The target is a TetR/AcrR family transcriptional regulator from Alphaproteobacteria, with the sequence: MPRSAERTRRQILDAAYELFYRKGFSRVGVDEVAAFAGLTKRTFYYHFTSKDELLGSVLALHSELSLARIRKYEDRYSGSADEIIDVLFSELARWSAKPGWAGAGFTRIVMELADLPGHPARAIAHRHKAAVEAWWASLLENAGISAPLERAREVVLLMEGATALILIHGDRTYAKAACQAAKKLAGESSPTASTCTCRHASSRRSRSSAKRS

The starting design is a 92-residue minibinder: MESFKEALKEILKKIDIDDFEEIFKKLKKLLKKFREEHDDEKEEEKFLEYIYKLLVEYGYPYYIARIYYNALMDDDDDEDSFQAALLMESLN

Here is the predicted structure of the unmutated complex.
């Protein structure tokens, strides 16, 4: 039955994602995935030829669903760059406090493939993270940041670093530290020229300067 | 317990599986009523475990069911906290 086969395939994908997230990719065997899904090993091999093919399909599905979700919630994040950064890093801290939290799924799984540069799952994760970065760039651009692509790269770097270090140290204050760094970087892109340059001053500037001001 | 299990099934039957926030709102209301009638942490934990199990049976991915479970378990979590968990899972 086509719908029955489609449902069974999805059961395998969902079981696999859960196990890979909890235990890591390398530690999870096909028999464990099949058992967790309530299926036989024979039924598993009807749908997937290997654990590596399974991993590619798992990450592709998760990425598709995740990207649809972040597009759905884009309108929640408006206002100044500082406000957007404050909210999202605060949400990171709260997310990292939940029972069973084990860090960033894509990053953790892909790091196990570091010695396999051609692995299809790496390409999927690359595209997913690039889309997340583009999502950040859109938020920052709408907030008036000049060079929003460069700032988004920095914010994602800080969020990935905070996520990893919260997991390693058990210390959610890394989210606050990353938040402060992200706001400093975004503030450098907002022209303080506002200031005030008040023309009065400037120009002259010169010169570090005795009269300047 | 059985009347709450039936109410839970009605919620999941009537609401689109993709309406995560509406489902969370209904589940939180149902759990609040459960807590008013049951002053036993073990009974509450069993009901939360039943919610998790039923979400999976109705087709939710395990990680989504876990997000519901965690958000429902904490009385202070609201729709914003639940949406934040969904978003953070999607970004990371």
């Amino acid at each position: 039955m086509p719908r029955s086969a489609e449902r069974t395939r999805r059961q395998i994908l969902d079981a696999a994602y859960e196990l890979f997230y909890r235990k890591g990719f390398s530690r999870v065997g096909v028999d464990e995935v099949a058992a967790f899904a309530g299926l036989t090993k024979r039924t598993f091999y009807y749908h997937f030829t290997s654990k590596d093919e399974l991993l590619g399909s798992v990450l592709a599905l998760h990425s598709e669903l995740s990207l649809a979700r972040i597009r759905k919630y884009e309108d929640r994040y408006s206002g100044s760059a500082d406000e957007i950064i404050d909210v999202l890093f605060s949400e990171l801290a709260r997310w990292s406090a939940k029972p069973g939290w084990a860090g960033a799924g894509f990053t953790r799984i892909v790091m196990e493939l570091a010695d396999l540069p051609g692995h299809p799952a790496r390409a999927i994760a690359h595209r997913h993270k690039a889309a997340v970065e583009a999502w950040w760039a859109s938020l920052l651009e709408n907030a008036g940041i000049s060079a929003p692509l460069e700032r988004a790269r920095e914010v994602v770097l800080l969020m990935e670093g905070a996520t990893a270090l919260i997991l390693i140290h058990g210390d959610r204050t890394y989210a606050k530290a990353a938040c402060q760094a992200a706001k400093k970087l975004a503030g450098e892109s907002s022209p303080t020229a506002s200031t005030c340059t008040c023309r009065h001053a400037s120009s002259r500037r010169s010169r570090s300067s005795a009269k300047r001001s | 317990m059985e009347s709450f299990k039936e109410a839970l099934k009605e919620i999941l039957k009537k609401i689109d599986i993709d309406d995560f926030e509406e489902i969370f709102k209904k589940l939180k209301k149902l759990l609040k009523k459960f807590r008013e009638e049951h002053d036993d942490e073990k009974e509450e934990e069993k009901f939360l475990e039943y919610i998790y199990k039923l979400l999976v049976e109705y087709g939710y991915p395990y990680y989504i069911a876990r997000i519901y479970y965690n958000a429902l378990m904490d009385d202070d979590d609201d729709e914003d906290s639940f949406q934040a968990a969904l978003l953070m899972e999607s970004l990371n």

The site is largely helical. The binder's fifth helix lies against a hydrophobic patch formed by the target's Ile70, Tyr73, Leu92, Trp95, Val132 and Trp135, with Arg69, Arg76 and Arg94 nearby. Its fourth helix reaches the target's Asp14, Glu18 and Phe36. Every structure and binding outcome here is a computed prediction, not a measurement. All mutations are in the binder.

## Round 1: F20L and L86E

The binder's Phe20 grazes the target's Arg69, and its Leu86 rests on Tyr73. Together, F20L and L86E greatly weaken predicted binding. Leu20 makes only marginal contact. Glu86 gains a salt bridge to Arg69 and a hydrogen bond to Tyr73, while the binder's Ser90 loses its bond to Arg69. The new polar contacts may not repay the cost of shielding a charge from water, though either mutation could be responsible.

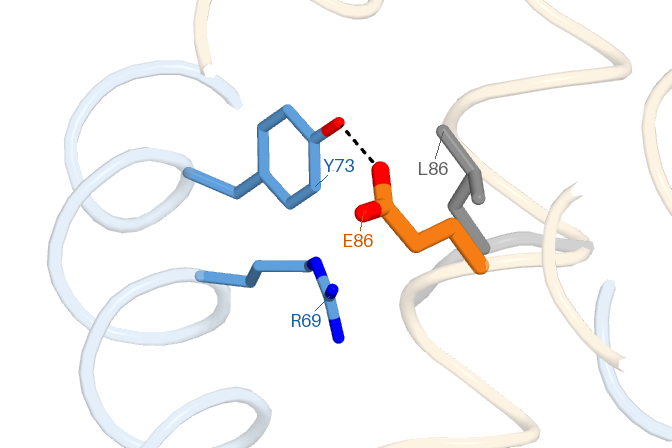
L86E beside the target's Arg69 and Tyr73, with the old side chain gray, the new one orange and target residues blue. Here and below, any dashes link polar atoms that lie close in one sampled model; the text counts only contacts that most of the models share.

## Round 2: Y63F and M88E

The binder's Tyr63 touches the target's Tyr17 and His62 and hydrogen-bonds to Arg69; its Met88 lies against Glu91, Leu92 and Trp95. With Y63F and M88E, engagement will likely be severely impaired. Phe63 loses the hydrogen bond, and Glu88 retains only Leu92. A carboxylate probably suits this greasy, partly acidic surface poorly.

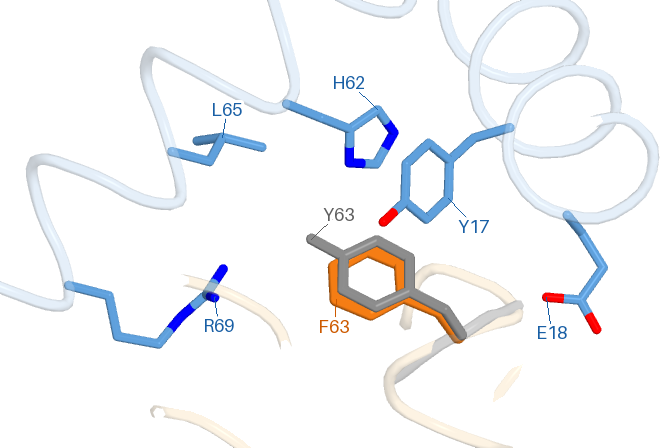
Y63F with the target's Tyr17, His62 and Arg69.

## Round 3: M73L and D80M

The binder's Met73 has no stable contact, and its Asp80 brushes the target's Arg76. With M73L and D80M, the model performs like the best design so far, and neither is kept. Leu73 stays off the interface and Met80 merely skims Arg94, suggesting that both positions are peripheral here.

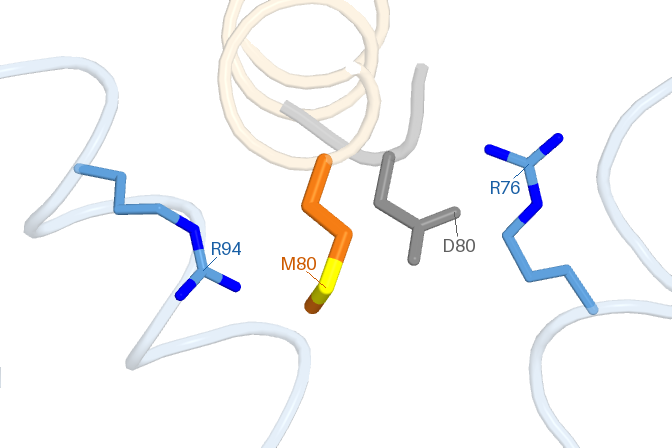
D80M with the target's Arg76 and Arg94.

## Round 4: R66Y and L86E

Consider R66Y and L86E, which replace the binder's salt-bridge partner for the target's Glu18 and the leucine against Tyr73. Predicted affinity is sharply lowered. The complex cannot be modelled confidently, so the new contacts are unknown. A second large loss involving Glu86 casts suspicion on it without isolating it.

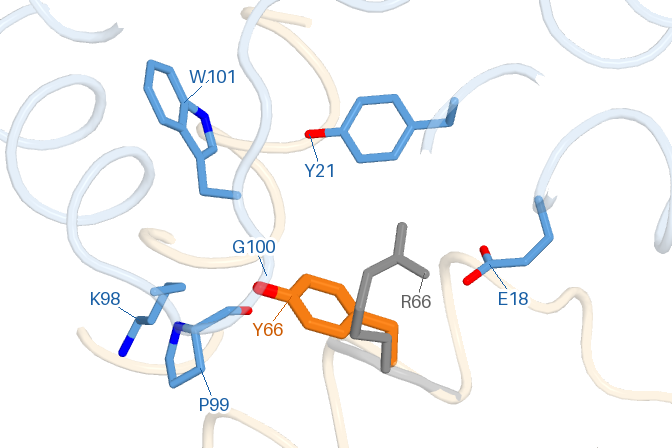
R66Y, laid onto the earlier design's pose, with the target's Glu18, Lys98 and Pro99.

## Round 5: Y63A and R66Y

Y63A removes the binder's ring beside the target's Tyr17, His62 and Arg69, and R66Y removes the charge paired with Glu18. Predicted binding deteriorates. Ala63 hardly reaches the target, and Tyr66 settles against Lys98 and Pro99. That packing may be a poor substitute for the salt bridge.

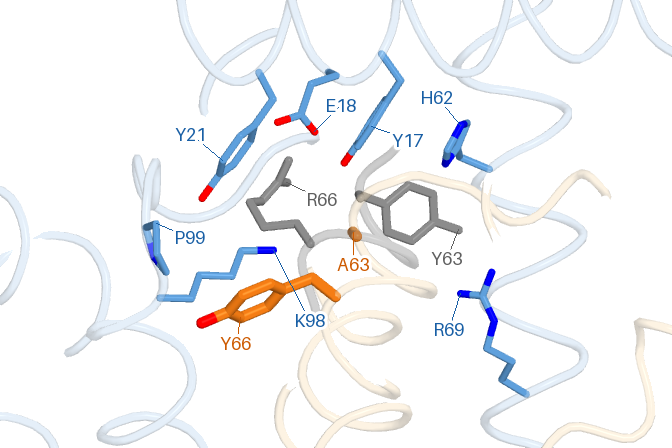
R66Y and Y63A with the target's Tyr17, Glu18, His62, Arg69, Lys98 and Pro99.

## Round 6: Y62H and D77A

The binder's Tyr62 covers the target's Asp14, Ala15, Glu18 and Phe36, and its Asp77 pairs with Lys98. Y62H and D77A leave predicted affinity about the same and are not kept. The histidine preserves the tyrosine's contacts. Ala77 loses the salt bridge, but the binder's Asp74 takes it over, perhaps compensating.

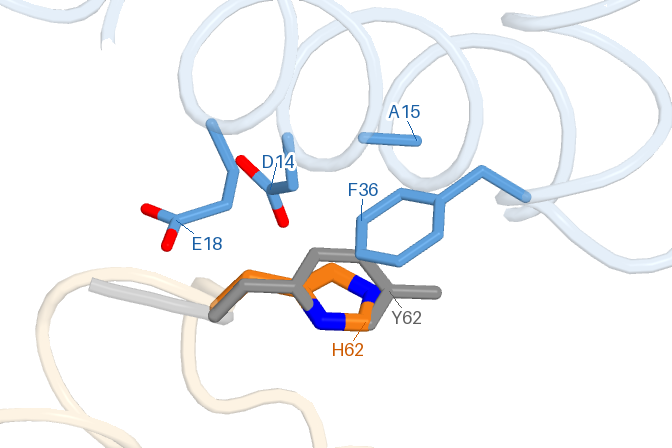
Y62H with the target's Asp14, Ala15, Glu18 and Phe36.

## Round 7: Y63A and M88L

The binder's Tyr63 contacts the target's Tyr17, His62 and Arg69, and its Met88 contacts Glu91, Leu92 and Trp95. Y63A with M88L strengthens predicted binding, and both are carried forward. The leucine keeps the methionine's partners, perhaps with less flexibility to lose on binding. Ala63 makes little contact, but the binder's Gly59, Pro61 and Phe20 now engage the target's Arg10, His62 and Arg69, respectively, so the smaller residue may let its neighbors approach.

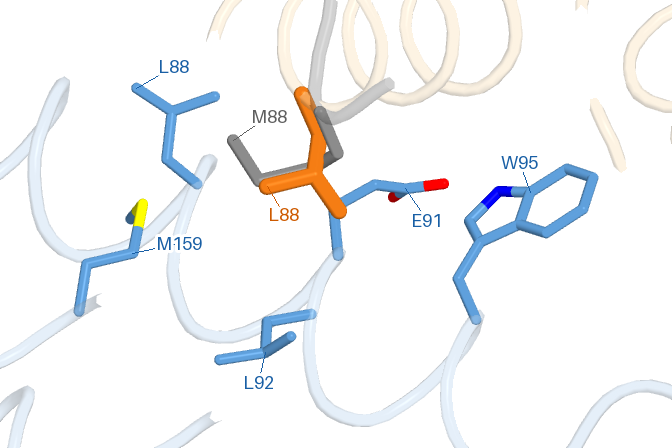
M88L with the target's Glu91, Leu92 and Trp95.

## Round 8: D18I and L87A

The binder's Asp18 hydrogen-bonds through its backbone to the target's Lys72, and its Leu87 nestles among Ile70, Tyr73, Leu88 and Trp135. If the binder takes on D18I and L87A, engagement will likely be badly impaired. Ile18 loses the bond, and Ala87 only skims the pocket. Unfilled hydrophobic space is a plausible cause, though Ile18 may contribute.

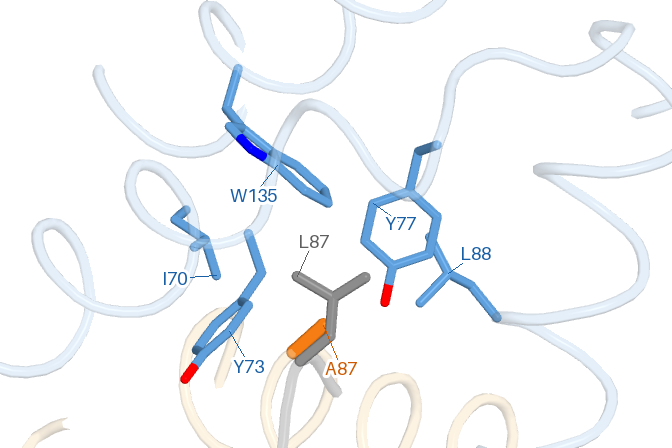
L87A with the target's Ile70, Tyr73, Leu88 and Trp135.

## Round 9: I64V and A84G

The binder's Ile64 leans on the target's Arg69, and its Ala84 on Glu91. With I64V and A84G, the model falls far short of the best design so far. Both contacts become marginal. Glycine removes a packing methyl group and tends to destabilize helices, which could unsettle the binder's fifth helix.

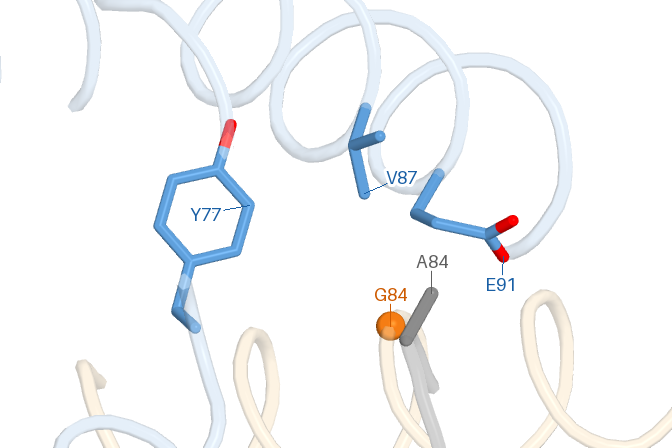
A84G with the target's Tyr77, Val87 and Glu91.

## Round 10: E21Q and L91I

Consider E21Q and L91I: the binder's Glu21 pairs with the target's Arg76, and its Leu91 meets Ile70, Leu88, Val132 and Trp135. Predicted affinity is essentially unmoved, and neither is kept. Gln21 loses contact, while Ile91 additionally reaches Trp136 and Met159. The effects may cancel, or both may be small.

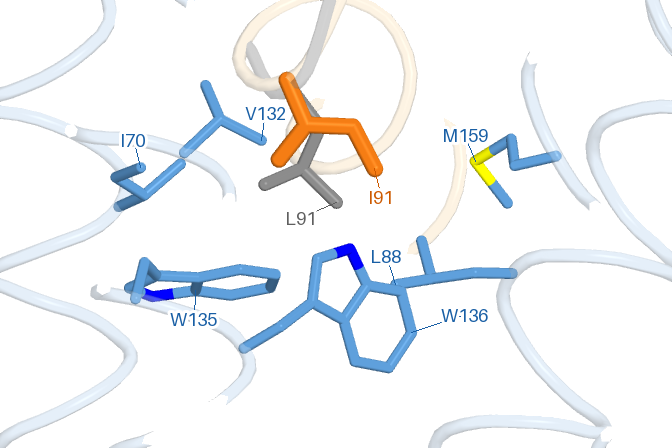
L91I with the target's Ile70, Val132, Trp135, Trp136 and Met159.

## Round 11: I64L and D80E

The binder's Ile64 touches the target's Arg69, while its Asp80 has no lasting partner. With I64L and D80E, predicted binding deteriorates markedly. Neither new residue holds a contact, and the binder's Pro61 leaves the target's His62. Branching close to the backbone may matter at position 64, but the contacts hardly explain so large a loss.

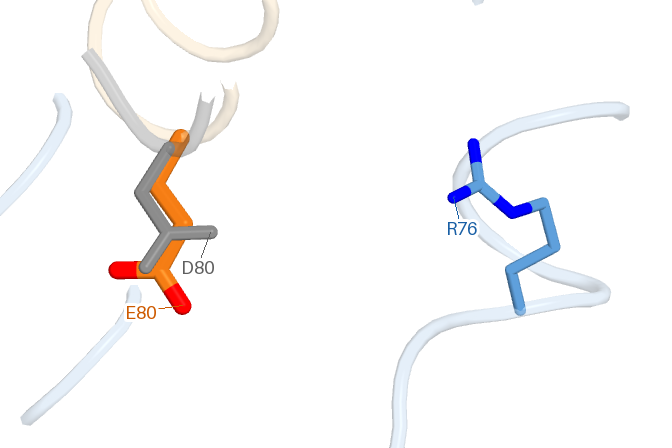
D80E with the target's Arg76.

## Round 12: Y62V and N92R

The binder's Tyr62 spans the target's Asp14, Glu18 and Phe36; its Asn92 touches Ala104 and bonds through its backbone to Lys129. The Y62V and N92R mutations severely compromise predicted affinity. Val62 retains only Glu18, and Arg92 trades Ala104 for Tyr21. Since histidine was tolerated at position 62, losing a flat ring may matter, although the arginine could also be responsible.

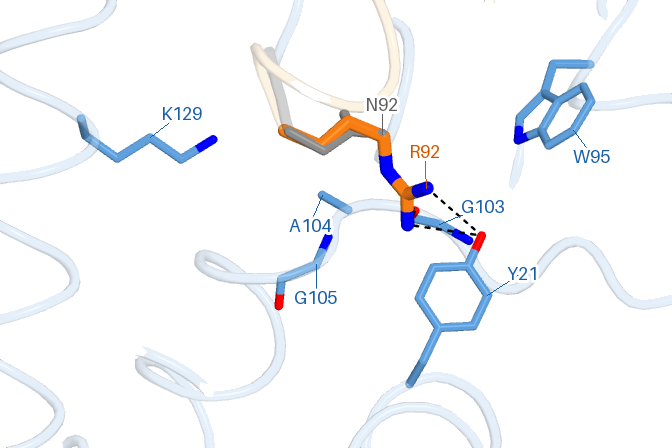
N92R with the target's Tyr21, Ala104 and Lys129.

## Round 13: D18L and A85L

The binder's Asp18 makes its backbone bond to the target's Lys72, and its Ala85 touches Trp95. D18L with A85L weakens predicted binding. Leu85 finds no additional partner, and Leu18 loses the bond, as Ile18 did. An acidic residue may hold this loop better beside the lysine.

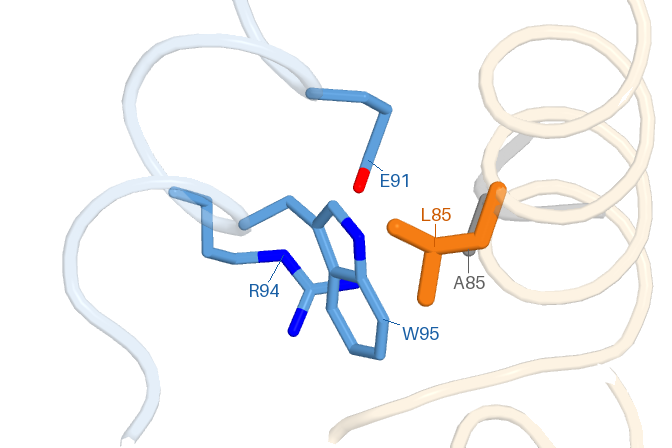
A85L with the target's Glu91, Arg94 and Trp95.

## Round 14: E57R and Q83V

The binder's Glu57 makes no sustained contact, and its Gln83 lies against the target's Tyr73. With E57R and Q83V, engagement will likely be enhanced, and both are carried forward. Arg57 stays off the interface, while Val83 touches Tyr73 and Arg76, and the binder's Asp80 gains a salt bridge to Arg76. A compact nonpolar side chain may fit better here, though an indirect effect of Arg57 remains possible.

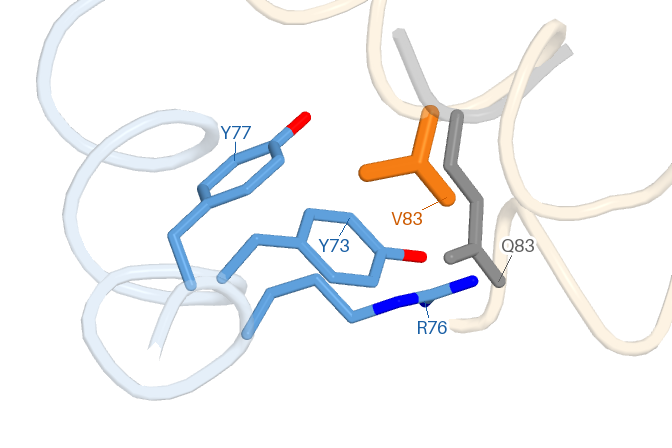
Q83V with the target's Tyr73, Arg76 and Tyr77.

## Round 15: E21Q and N92F

The binder's Glu21 bonds to the target's Tyr73 and Arg76, and its Asn92 contacts Ala104 and Lys129. With E21Q and N92F, the model roughly matches the best design so far, and neither is kept. Gln21 retains a hydrogen bond to Arg76. Phe92 reaches the target's Leu92, Trp95, Met159, Glu160 and Thr163, but contacts lost elsewhere may offset this packing.

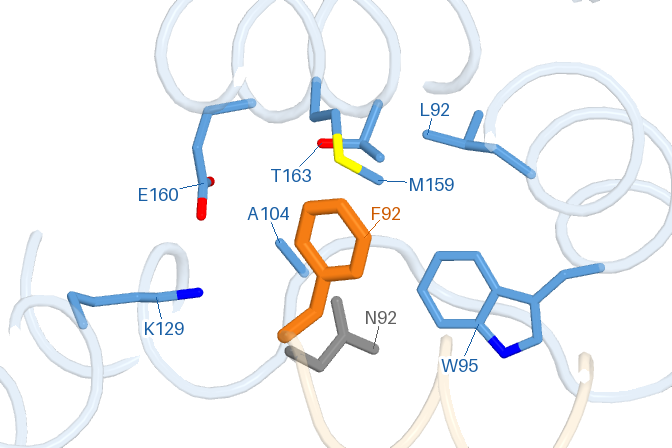
N92F with the target's Leu92, Trp95, Ala104, Met159, Glu160 and Thr163.

## Round 16: I64V and L91A

Consider I64V and L91A: the binder's Ile64 rests on the target's Arg69, and its Leu91 on Ile70, Val132 and Trp135, with a backbone bond to Lys129. Predicted affinity is raised, and both are kept. Val64 holds Arg69, while Ala91 retains only Val132 and the backbone bond. The binder's Phe20, Tyr62 and Asp77 gain contacts, so less bulk may allow better overall seating. Valine's tolerance here also points to A84G as the likelier cause of the loss in round 9.

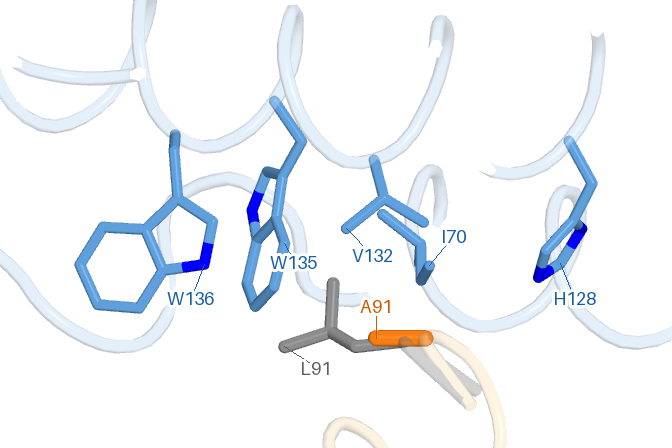
L91A with the target's Ile70, Val132 and Trp135.

## The resulting design

The best design overall carries E57R, Y63A, I64V, Q83V, M88L and L91A. It has a confidently modelled interface and is predicted to bind far better than the start: MESFKEALKEILKKIDIDDFEEIFKKLKKLLKKFREEHDDEKEEEKFLEYIYKLLVRYGYPYAVARIYYNALMDDDDDEDSFVAALLLESAN

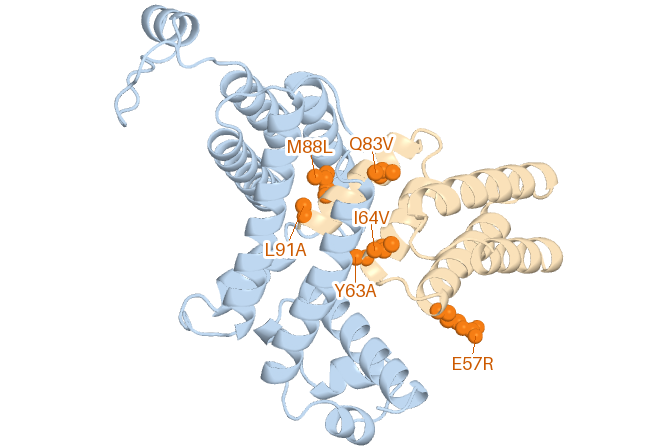
The whole final complex, with the target pale blue, the binder pale orange and side chains that differ from the start as orange spheres.

Because mutations came in pairs, individual preferences remain inferences. The predictions favor a nonpolar face on the binder's fifth helix: Val83 and Leu86 against the target's Tyr73, Leu87 beside Ile70 and Trp135, and Leu88 against Leu92 and Trp95. Alanine suits binder positions 84, 85 and 91, and extra contacts at 91 or 92 bring no evident gain.

Elsewhere on the binder, they favor a ring at 62 over the target's Phe36, room at 63, valine or isoleucine at 64 beside Arg69, Arg66 paired with Glu18, and Asp18 near Lys72. They disfavor variants that put glutamate at binder positions 86 or 88, shorten Leu87, place glycine at 84, or make position 18 hydrophobic.